Side-chain changes in a minibinder against an archaeal protein

The target was the archaeal nascent polypeptide-associated complex protein.

Target sequence: MFPGINPRKMQQMMRQMGVQQVEIDAQEVIIRTADKDLIVLNPSVIKVNMMGQETLQITGHMTERARVEKVDISSEDVETVKEQTGASTEMARKALEETKGDLAEAILALKKE

Starting minibinder, 67 residues: SRVIEELKRLSDAMLLMAKRNPGMIKDLIELAKRFLERARKKGFASPEIEKMWKKTIEELEEMLAAQ

Backbone model:
């Protein structure tokens, strides 16, 4: 059986050779793609720096989350929807959010049901 | 062990860097060979470490030859 290796001595040798490994204490990792977010909760994250380059090694369970598009909804649009449909302020705002700020579609959605 | 896990992470990082930056492959091979040499000299080179690191060098050399 080989003698035990002192981790500090091994890390010192790696540093002398230009290699560093650093654990990053992360609560989550978010990878934003064109159409969705990939999420790792409570991940193990290790950064390796070598020869002027950095890599991240991430371990954990990955899940997907749909992106929420931000829409700019004016009070004037909300009032128009209320006038055209009789809906409450909350219902009018929700319809505008679901139709991405499209006034005509929001009104139609509320009139259909 | 913790040492083996750290060396596996370093091996994975070298292979990833070689894949993404083919211009680094020769330098990565040299680094890996120097690491193995120093590990042998200092008594770190268990049979498991030898096998893993030789395989890493072989993979890097195969990547270089494929260029």
């Amino acid at each position: 059986m080989f003698p035990g290796i002192n981790p500090r001595k091994m890390q010192q040798m790696m540093r002398q050779m230009g290699v560093q490994q650093v654990e990053i204490d992360a609560q989550e990792v978010i990878i934003r793609t064109a159409d969705k977010d990939l999420i790792v909760l409570n991940p193990s994250v290790i950064k390796v720096n070598m020869m002027g380059q950095e890599t991240l090694q991430i371990t954990g369970h990955m899940t997907e989350r749909a992106r929420v598009e931000k829409v700019d909804i004016s009070s004037e649009d909300v009032e128009t929807v209320k006038e055209q449909t009789g809906a409450s302020t909350e219902m009018a705002r929700k319809a505008l959010e679901e139709t991405k700020g499209d006034l005509a579609e929001a009104i139609l959605a509320l009139k259909k049901e | 062990s913790r040492v083996i896990e750290e060396l596996k992470r370093l091996s994975d990082a070298m292979l990833l860097m070689a894949k993404r930056n083919p211009g680094m492959i020769k330098d990565l091979i040299e680094l890996a060979k120097r690491f193995l040499e120093r590990a042998r000299k200092k008594g770190f080179a268990s049979p498991e470490i030898e096998k893993m690191w030789k395989k890493t060098i072989e993979e890097l050399e195969e990547m270089l030859a494929a260029q």

Every structure and every effect on binding below was computed rather than measured.

Round 1 tried F44Y, which was predicted to underperform the starting design by a wide margin. The binder's Phe44 sat in a loop, against the target's Ile5, Lys9, Met10 and Met13. Tyrosine adds only a hydroxyl, which this version of the binder may have tolerated poorly in such nonpolar surroundings. The variant could not be placed reliably on the target, so the cause remained uncertain.

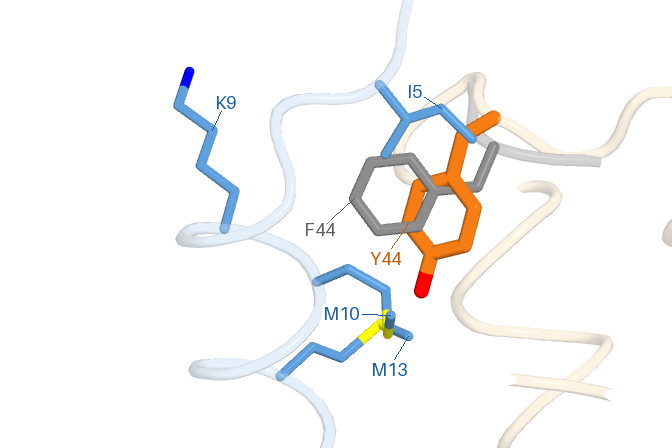
F44Y overlaid on the earlier pose near target Ile5, Lys9, Met10 and Met13, with the old side chain gray, the new one orange and target residues blue. Only one of the repeated predictions is pictured each time, with dashes for its possible hydrogen bonds; the text follows the consensus of the predictions, so the two can differ.

In round 2, the R9Q and F35L variant was predicted to bind much worse. The binder's Arg9, in helix 1, had hydrogen-bonded to target Gln21 and lain against Ile46 and Gln57, while its Phe35, in helix 2, had covered target Met13 and Met17. No dependable binding arrangement emerged. Both replacements were smaller and may have left surface uncovered, but their effects could not be separated.

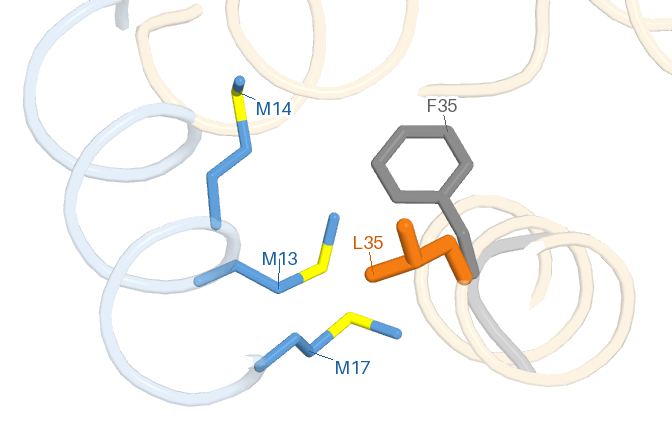
F35L overlaid on the earlier pose, with target Met13, Met14 and Met17.

Round 3 introduced P47D, and the modelled complex was about as tight as that of the running best. Pro47, in binder helix 3, had touched target Phe2. Aspartate found no lasting partner, while the binder's Lys42 picked up target Met13. The proline contact therefore seemed dispensable, but the change was not kept.

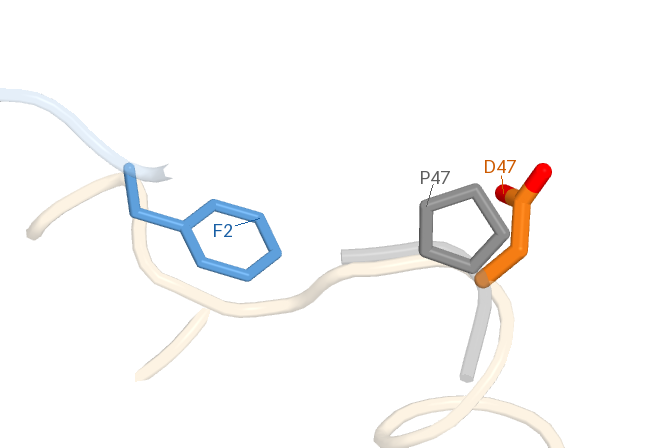
P47D beside target Phe2.

M17F, in round 4, ranked far below the running best in predicted binding. The binder's Met17, in helix 1, had rested on target strand residues Met50, Gln53 and Thr55. A rigid ring may not fit where a flexible methionine did, although there was no trustworthy structure to confirm a clash.

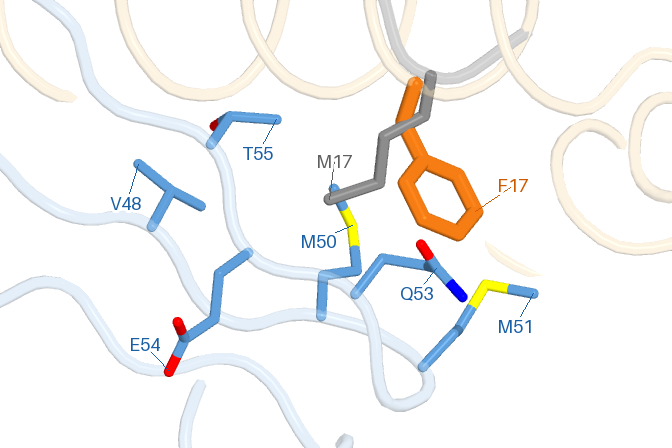
M17F overlaid on the earlier pose, with target residues including Met50, Gln53 and Thr55.

Round 5 paired R9K with F44S, and the variant was expected to bind much worse. Lysine kept the charge of binder Arg9 but lacked the guanidinium group, a versatile donor for partners such as target Gln21. Serine removed the loop's ring from target Ile5, Lys9, Met10 and Met13. With the binder's placement unresolved, either loss could have been responsible.

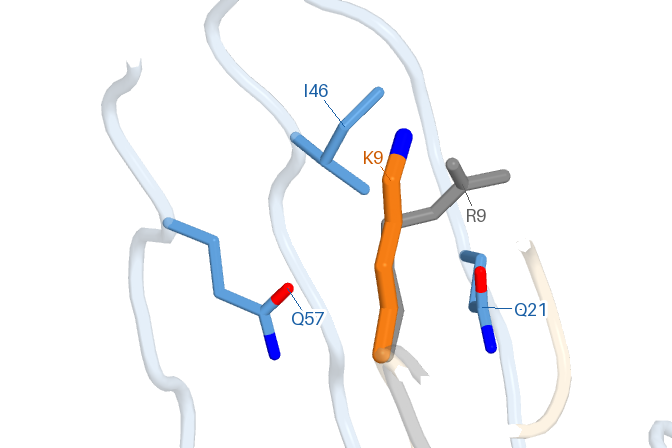
R9K overlaid on the earlier pose, with target Gln21, Ile46 and Gln57.

With A13G and L16R in round 6, the computed complex was much looser. In binder helix 1, Ala13 had met target Val48, and Leu16 had met target Thr55. Glycine tends to destabilize helices, and arginine put a charge where a nonpolar side chain had been. Both were plausible costs, but the new contacts could not be established.

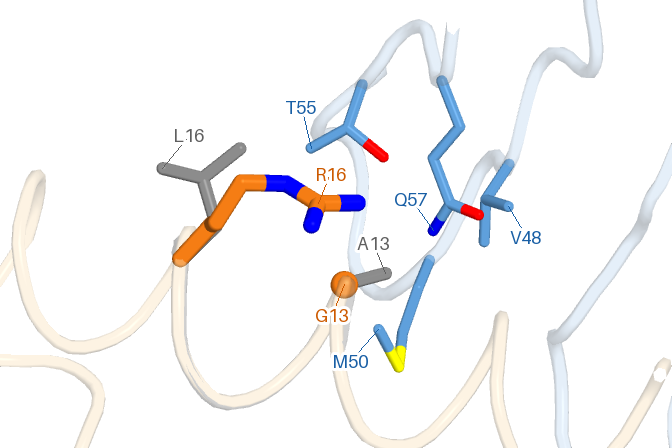
A13G and L16R overlaid on the earlier pose, with target Val48, Met50, Thr55 and Gln57.

Round 7 combined M17Q and L31K, which were predicted to underperform the running best. Both original binder residues had touched target Met50, and Leu31, in helix 2, had also reached the target's Met17 and Met51. Polar side chains probably suited this methionine-rich surface poorly, though the variant's position on the target was uncertain.

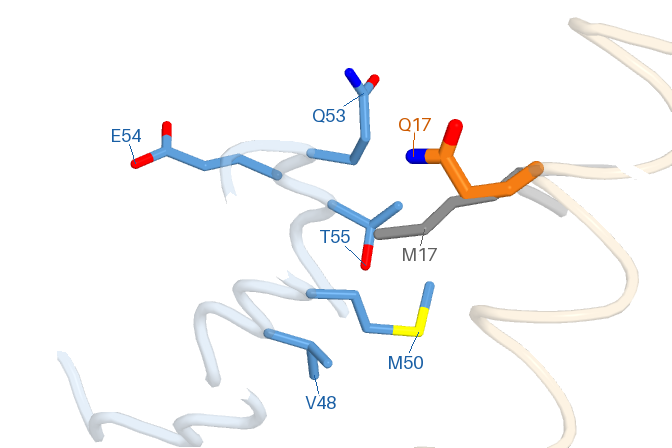
M17Q with target residues including Met50, Gln53 and Thr55.

In round 8, the D12Y and P47M variant was predicted to bind about the same. Asp12, in binder helix 1, had only grazed target Gln57, whereas tyrosine lay against it. However, binder positions 46 and 47 lost target Phe2, and binder Leu16 lost target Thr55. Gains and losses may have cancelled, and neither change was kept.

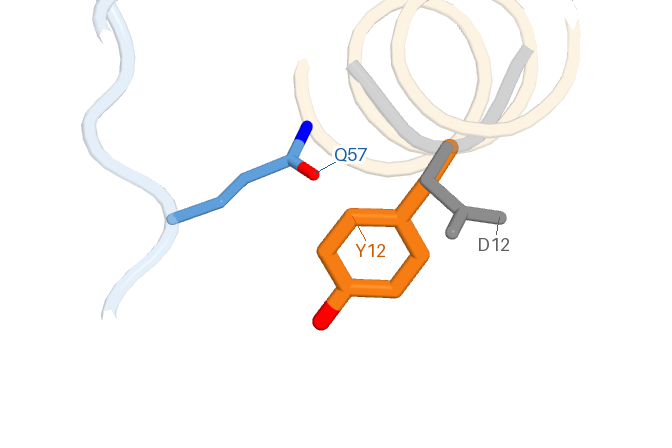
D12Y beside target Gln57.

Round 9 brought L16S and S46W, and the modelled complex was looser. The first shortened the binder side chain that had reached target Thr55, and the second placed a bulky ring in the binder loop beside target Phe2. Lost packing or crowding could have contributed, but no reliable arrangement was available to distinguish them.

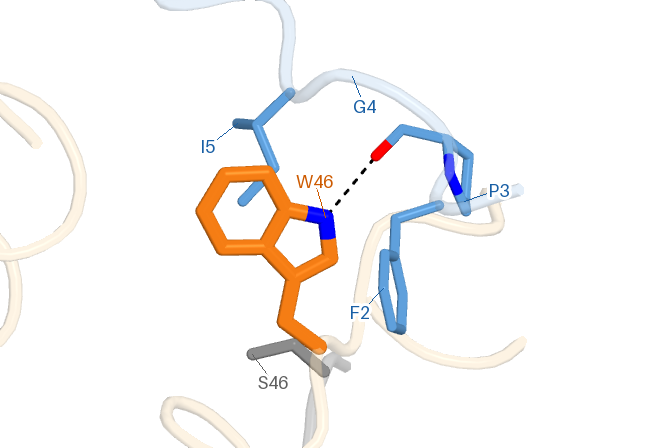
S46W with target Phe2, Pro3, Gly4 and Ile5.

V3I and F44A, in round 10, fell short of the running best in predicted binding. Val3, in binder helix 1, had touched target Ile5, Pro7 and Met10, a patch it partly shared with binder Phe44. The variant's contacts were unresolved. Losing the ring seemed a likely cost, but the larger isoleucine was never tested alone.

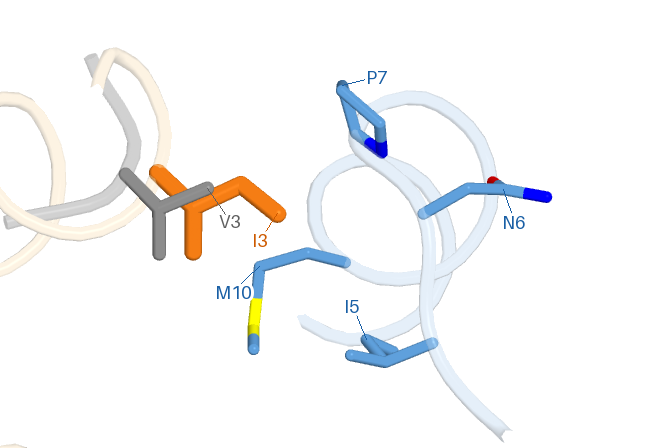
V3I with target Ile5, Asn6, Pro7 and Met10.

In round 11, the L16Y and M17F variant was expected to bind much worse. It put neighbouring rings on binder helix 1 where both original residues had met target Thr55, and it yielded no credible docked structure. M17F alone had been very costly, and the tyrosine evidently did not rescue it. The starting design remained the running best.

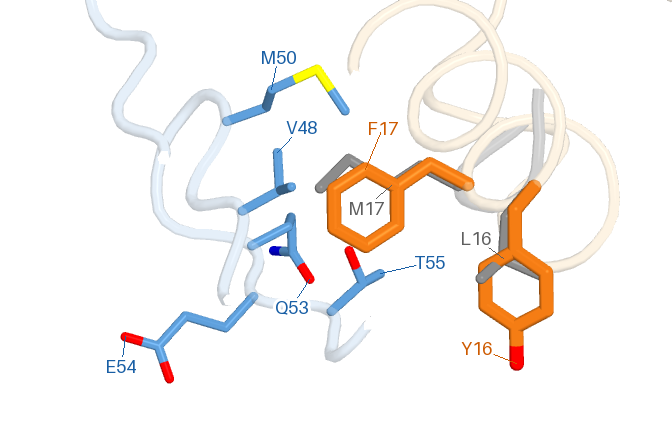
L16Y and M17F with target residues including Met50, Gln53 and Thr55.

Round 12 tried L31F, and the predicted complex was much tighter. In binder helix 2, phenylalanine kept leucine's contacts with target Met17, Met50 and Met51 and also reached Val19. Elsewhere, binder Lys42 gained target Met13, while binder Met17 and Asp27 lost target Thr55 and Met51, respectively. The larger ring probably filled this nonpolar site more completely, and aromatic faces pair well with methionine. L31F was carried forward.

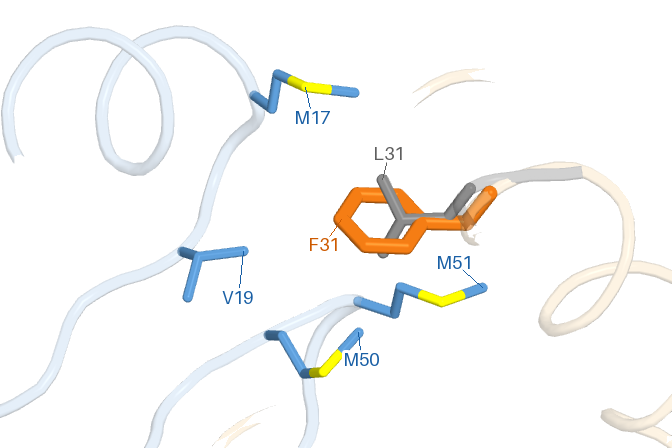
L31F with target Met17, Val19, Met50 and Met51.

R9Y and L10V, in round 13, were predicted to outperform the new running best. In binder helix 1, Tyr9 retained arginine's packing with target Ile46 and Gln57 and the backbone hydrogen bond to Gln57, and it also leaned on Gln21. Binder Val10 kept target Val19 but not Met50 in this structure. Binder Glu6 lost a backbone hydrogen bond to target Gln21, and binder Leu16 lost target Thr55. The broad ring may have outweighed these losses, but neither change was isolated. Both were kept.

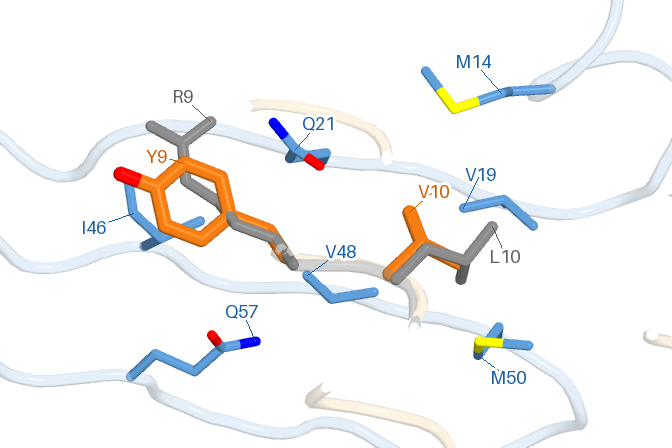
R9Y and L10V with target residues including Val19, Gln21, Ile46, Met50 and Gln57.

In round 14, the R34M variant was predicted to bind about the same. Arg34, in binder helix 2, had rested against target Met17, which the new methionine only brushed. That contact apparently contributed little, and the arginine stayed.

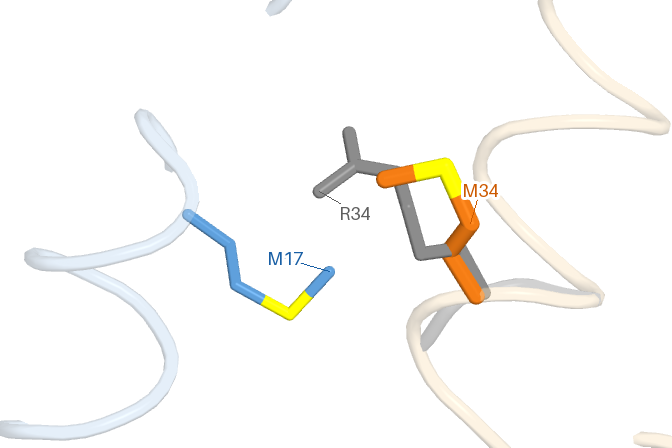
R34M beside target Met17.

With R38K and F44I in round 15, the computed complex was about as tight as before. Lysine, in binder helix 2, preserved the contacts with target Met13 and Met17. Isoleucine held target Lys9 and Met10 but gave up Ile5 and Met13. Binder Phe35 and Ala39 gained target Met10 and Met13, respectively, perhaps compensating, while binder Glu6 lost its packing against target Gln11. Neither change was retained.

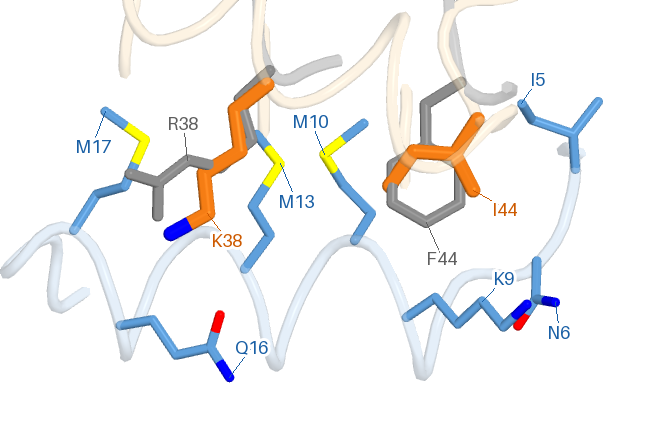
R38K and F44I with target residues including Ile5, Lys9, Met10, Met13 and Met17.

Round 16 tested Y9M and M24S, which trailed the running best in predicted binding. Binder Met9 kept target Ile46 and Gln57 but lost Gln21, although binder Glu6 regained its backbone hydrogen bond there. In helix 2, serine abandoned the contacts of binder Met24 with target Met51 and Gln53. Reduced packing at either site could have explained the decline, and both changes were dropped.

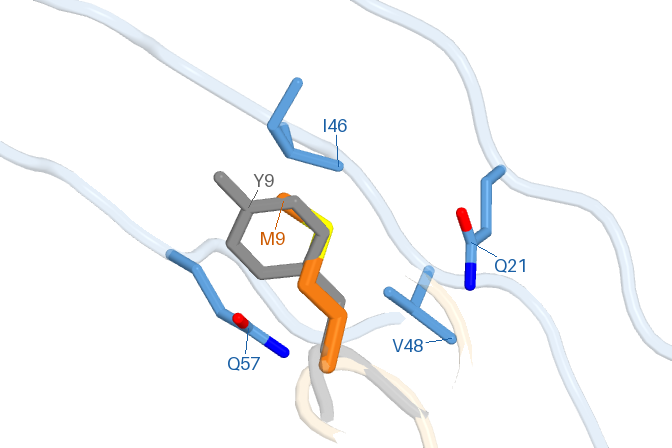
Y9M with target Gln21, Ile46, Val48 and Gln57.

In round 17, the E6M and D12N variant was predicted to bind better. In binder helix 1, position 6 traded a hydrogen bond to target Gln11 and contact with Gln21 for packing across Pro7, Met10 and Gln11. Binder Asn12 lay against target Gln57 and hydrogen-bonded to it, where aspartate had scarcely reached. Binder Arg2 and Ala39 also gained target Pro7 and Met13, respectively. Better nonpolar coverage, the pairing of amides or both may have helped, and the two changes were carried forward.

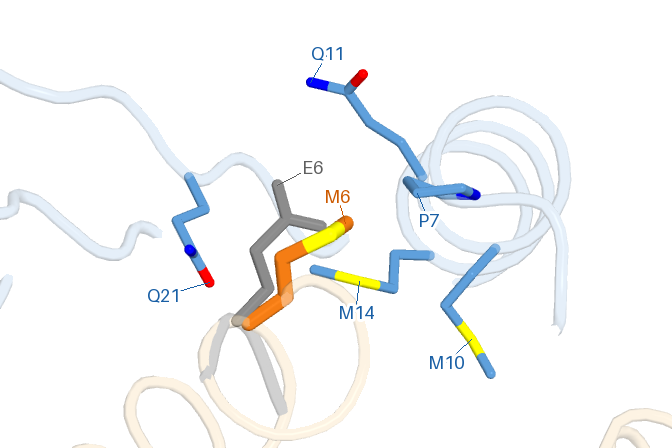
E6M with target Pro7, Met10, Gln11, Met14 and Gln21.

Round 18 combined F44Y and A45I in the binder loop, and the modelled complex was about as tight as that of the running best. Tyrosine kept phenylalanine's contacts with target Ile5, Lys9, Met10 and Met13, and isoleucine just grazed target Ile5, where alanine had lacked a stable partner. The contrast with round 1 suggested that an interface improved elsewhere could tolerate the hydroxyl, although A45I might also have compensated. Neither change was kept.

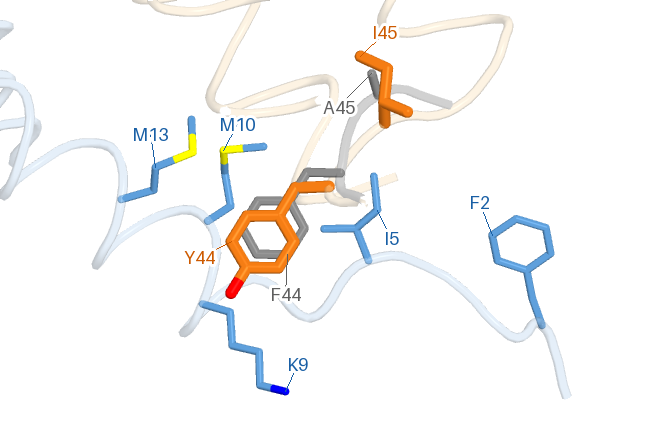
F44Y and A45I with target Phe2, Ile5, Lys9, Met10 and Met13.

The best design overall came from round 17. It carried E6M, R9Y, L10V, D12N and L31F, had a confidently modelled interface, and was predicted to bind far better than the start.

Final sequence: SRVIEMLKYVSNAMLLMAKRNPGMIKDLIEFAKRFLERARKKGFASPEIEKMWKKTIEELEEMLAAQ

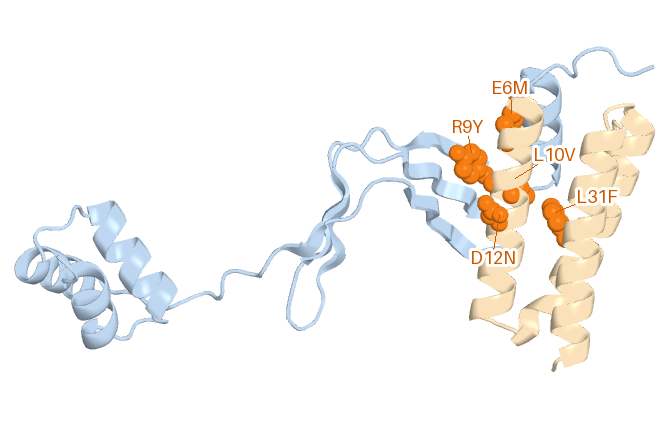
The whole final complex, with the target pale blue, the binder pale orange and the side chains that differ from the start as orange spheres.

The predictions favored broad nonpolar coverage of the target's methionines. The clearest preference was for phenylalanine at binder position 31, against target Met17, Val19, Met50 and Met51. Around it, binder Phe35 covered target Met13, Met14 and Met17, binder Met24 and Leu28 met target Met51, and binder Phe44 lay over target Ile5, Lys9, Met10 and Met13. Along binder helix 1, the favored combination had methionine at 6, tyrosine at 9, compact nonpolar residues at 3, 10 and 13, a flexible methionine at 17, and an amide at 12 to hydrogen-bond with target Gln57. Support for most of these helix 1 choices came only from paired changes.

The predictions disfavored phenylalanine at binder position 17, along with combinations that put polar residues at 17, 24 or 31, glycine at 13, leucine at 35 or a very small side chain at 44. Tyrosine and isoleucine at 44 were tolerated in the later designs, each alongside another change, while the changes tried at 34, 38 and 47 made little predicted difference.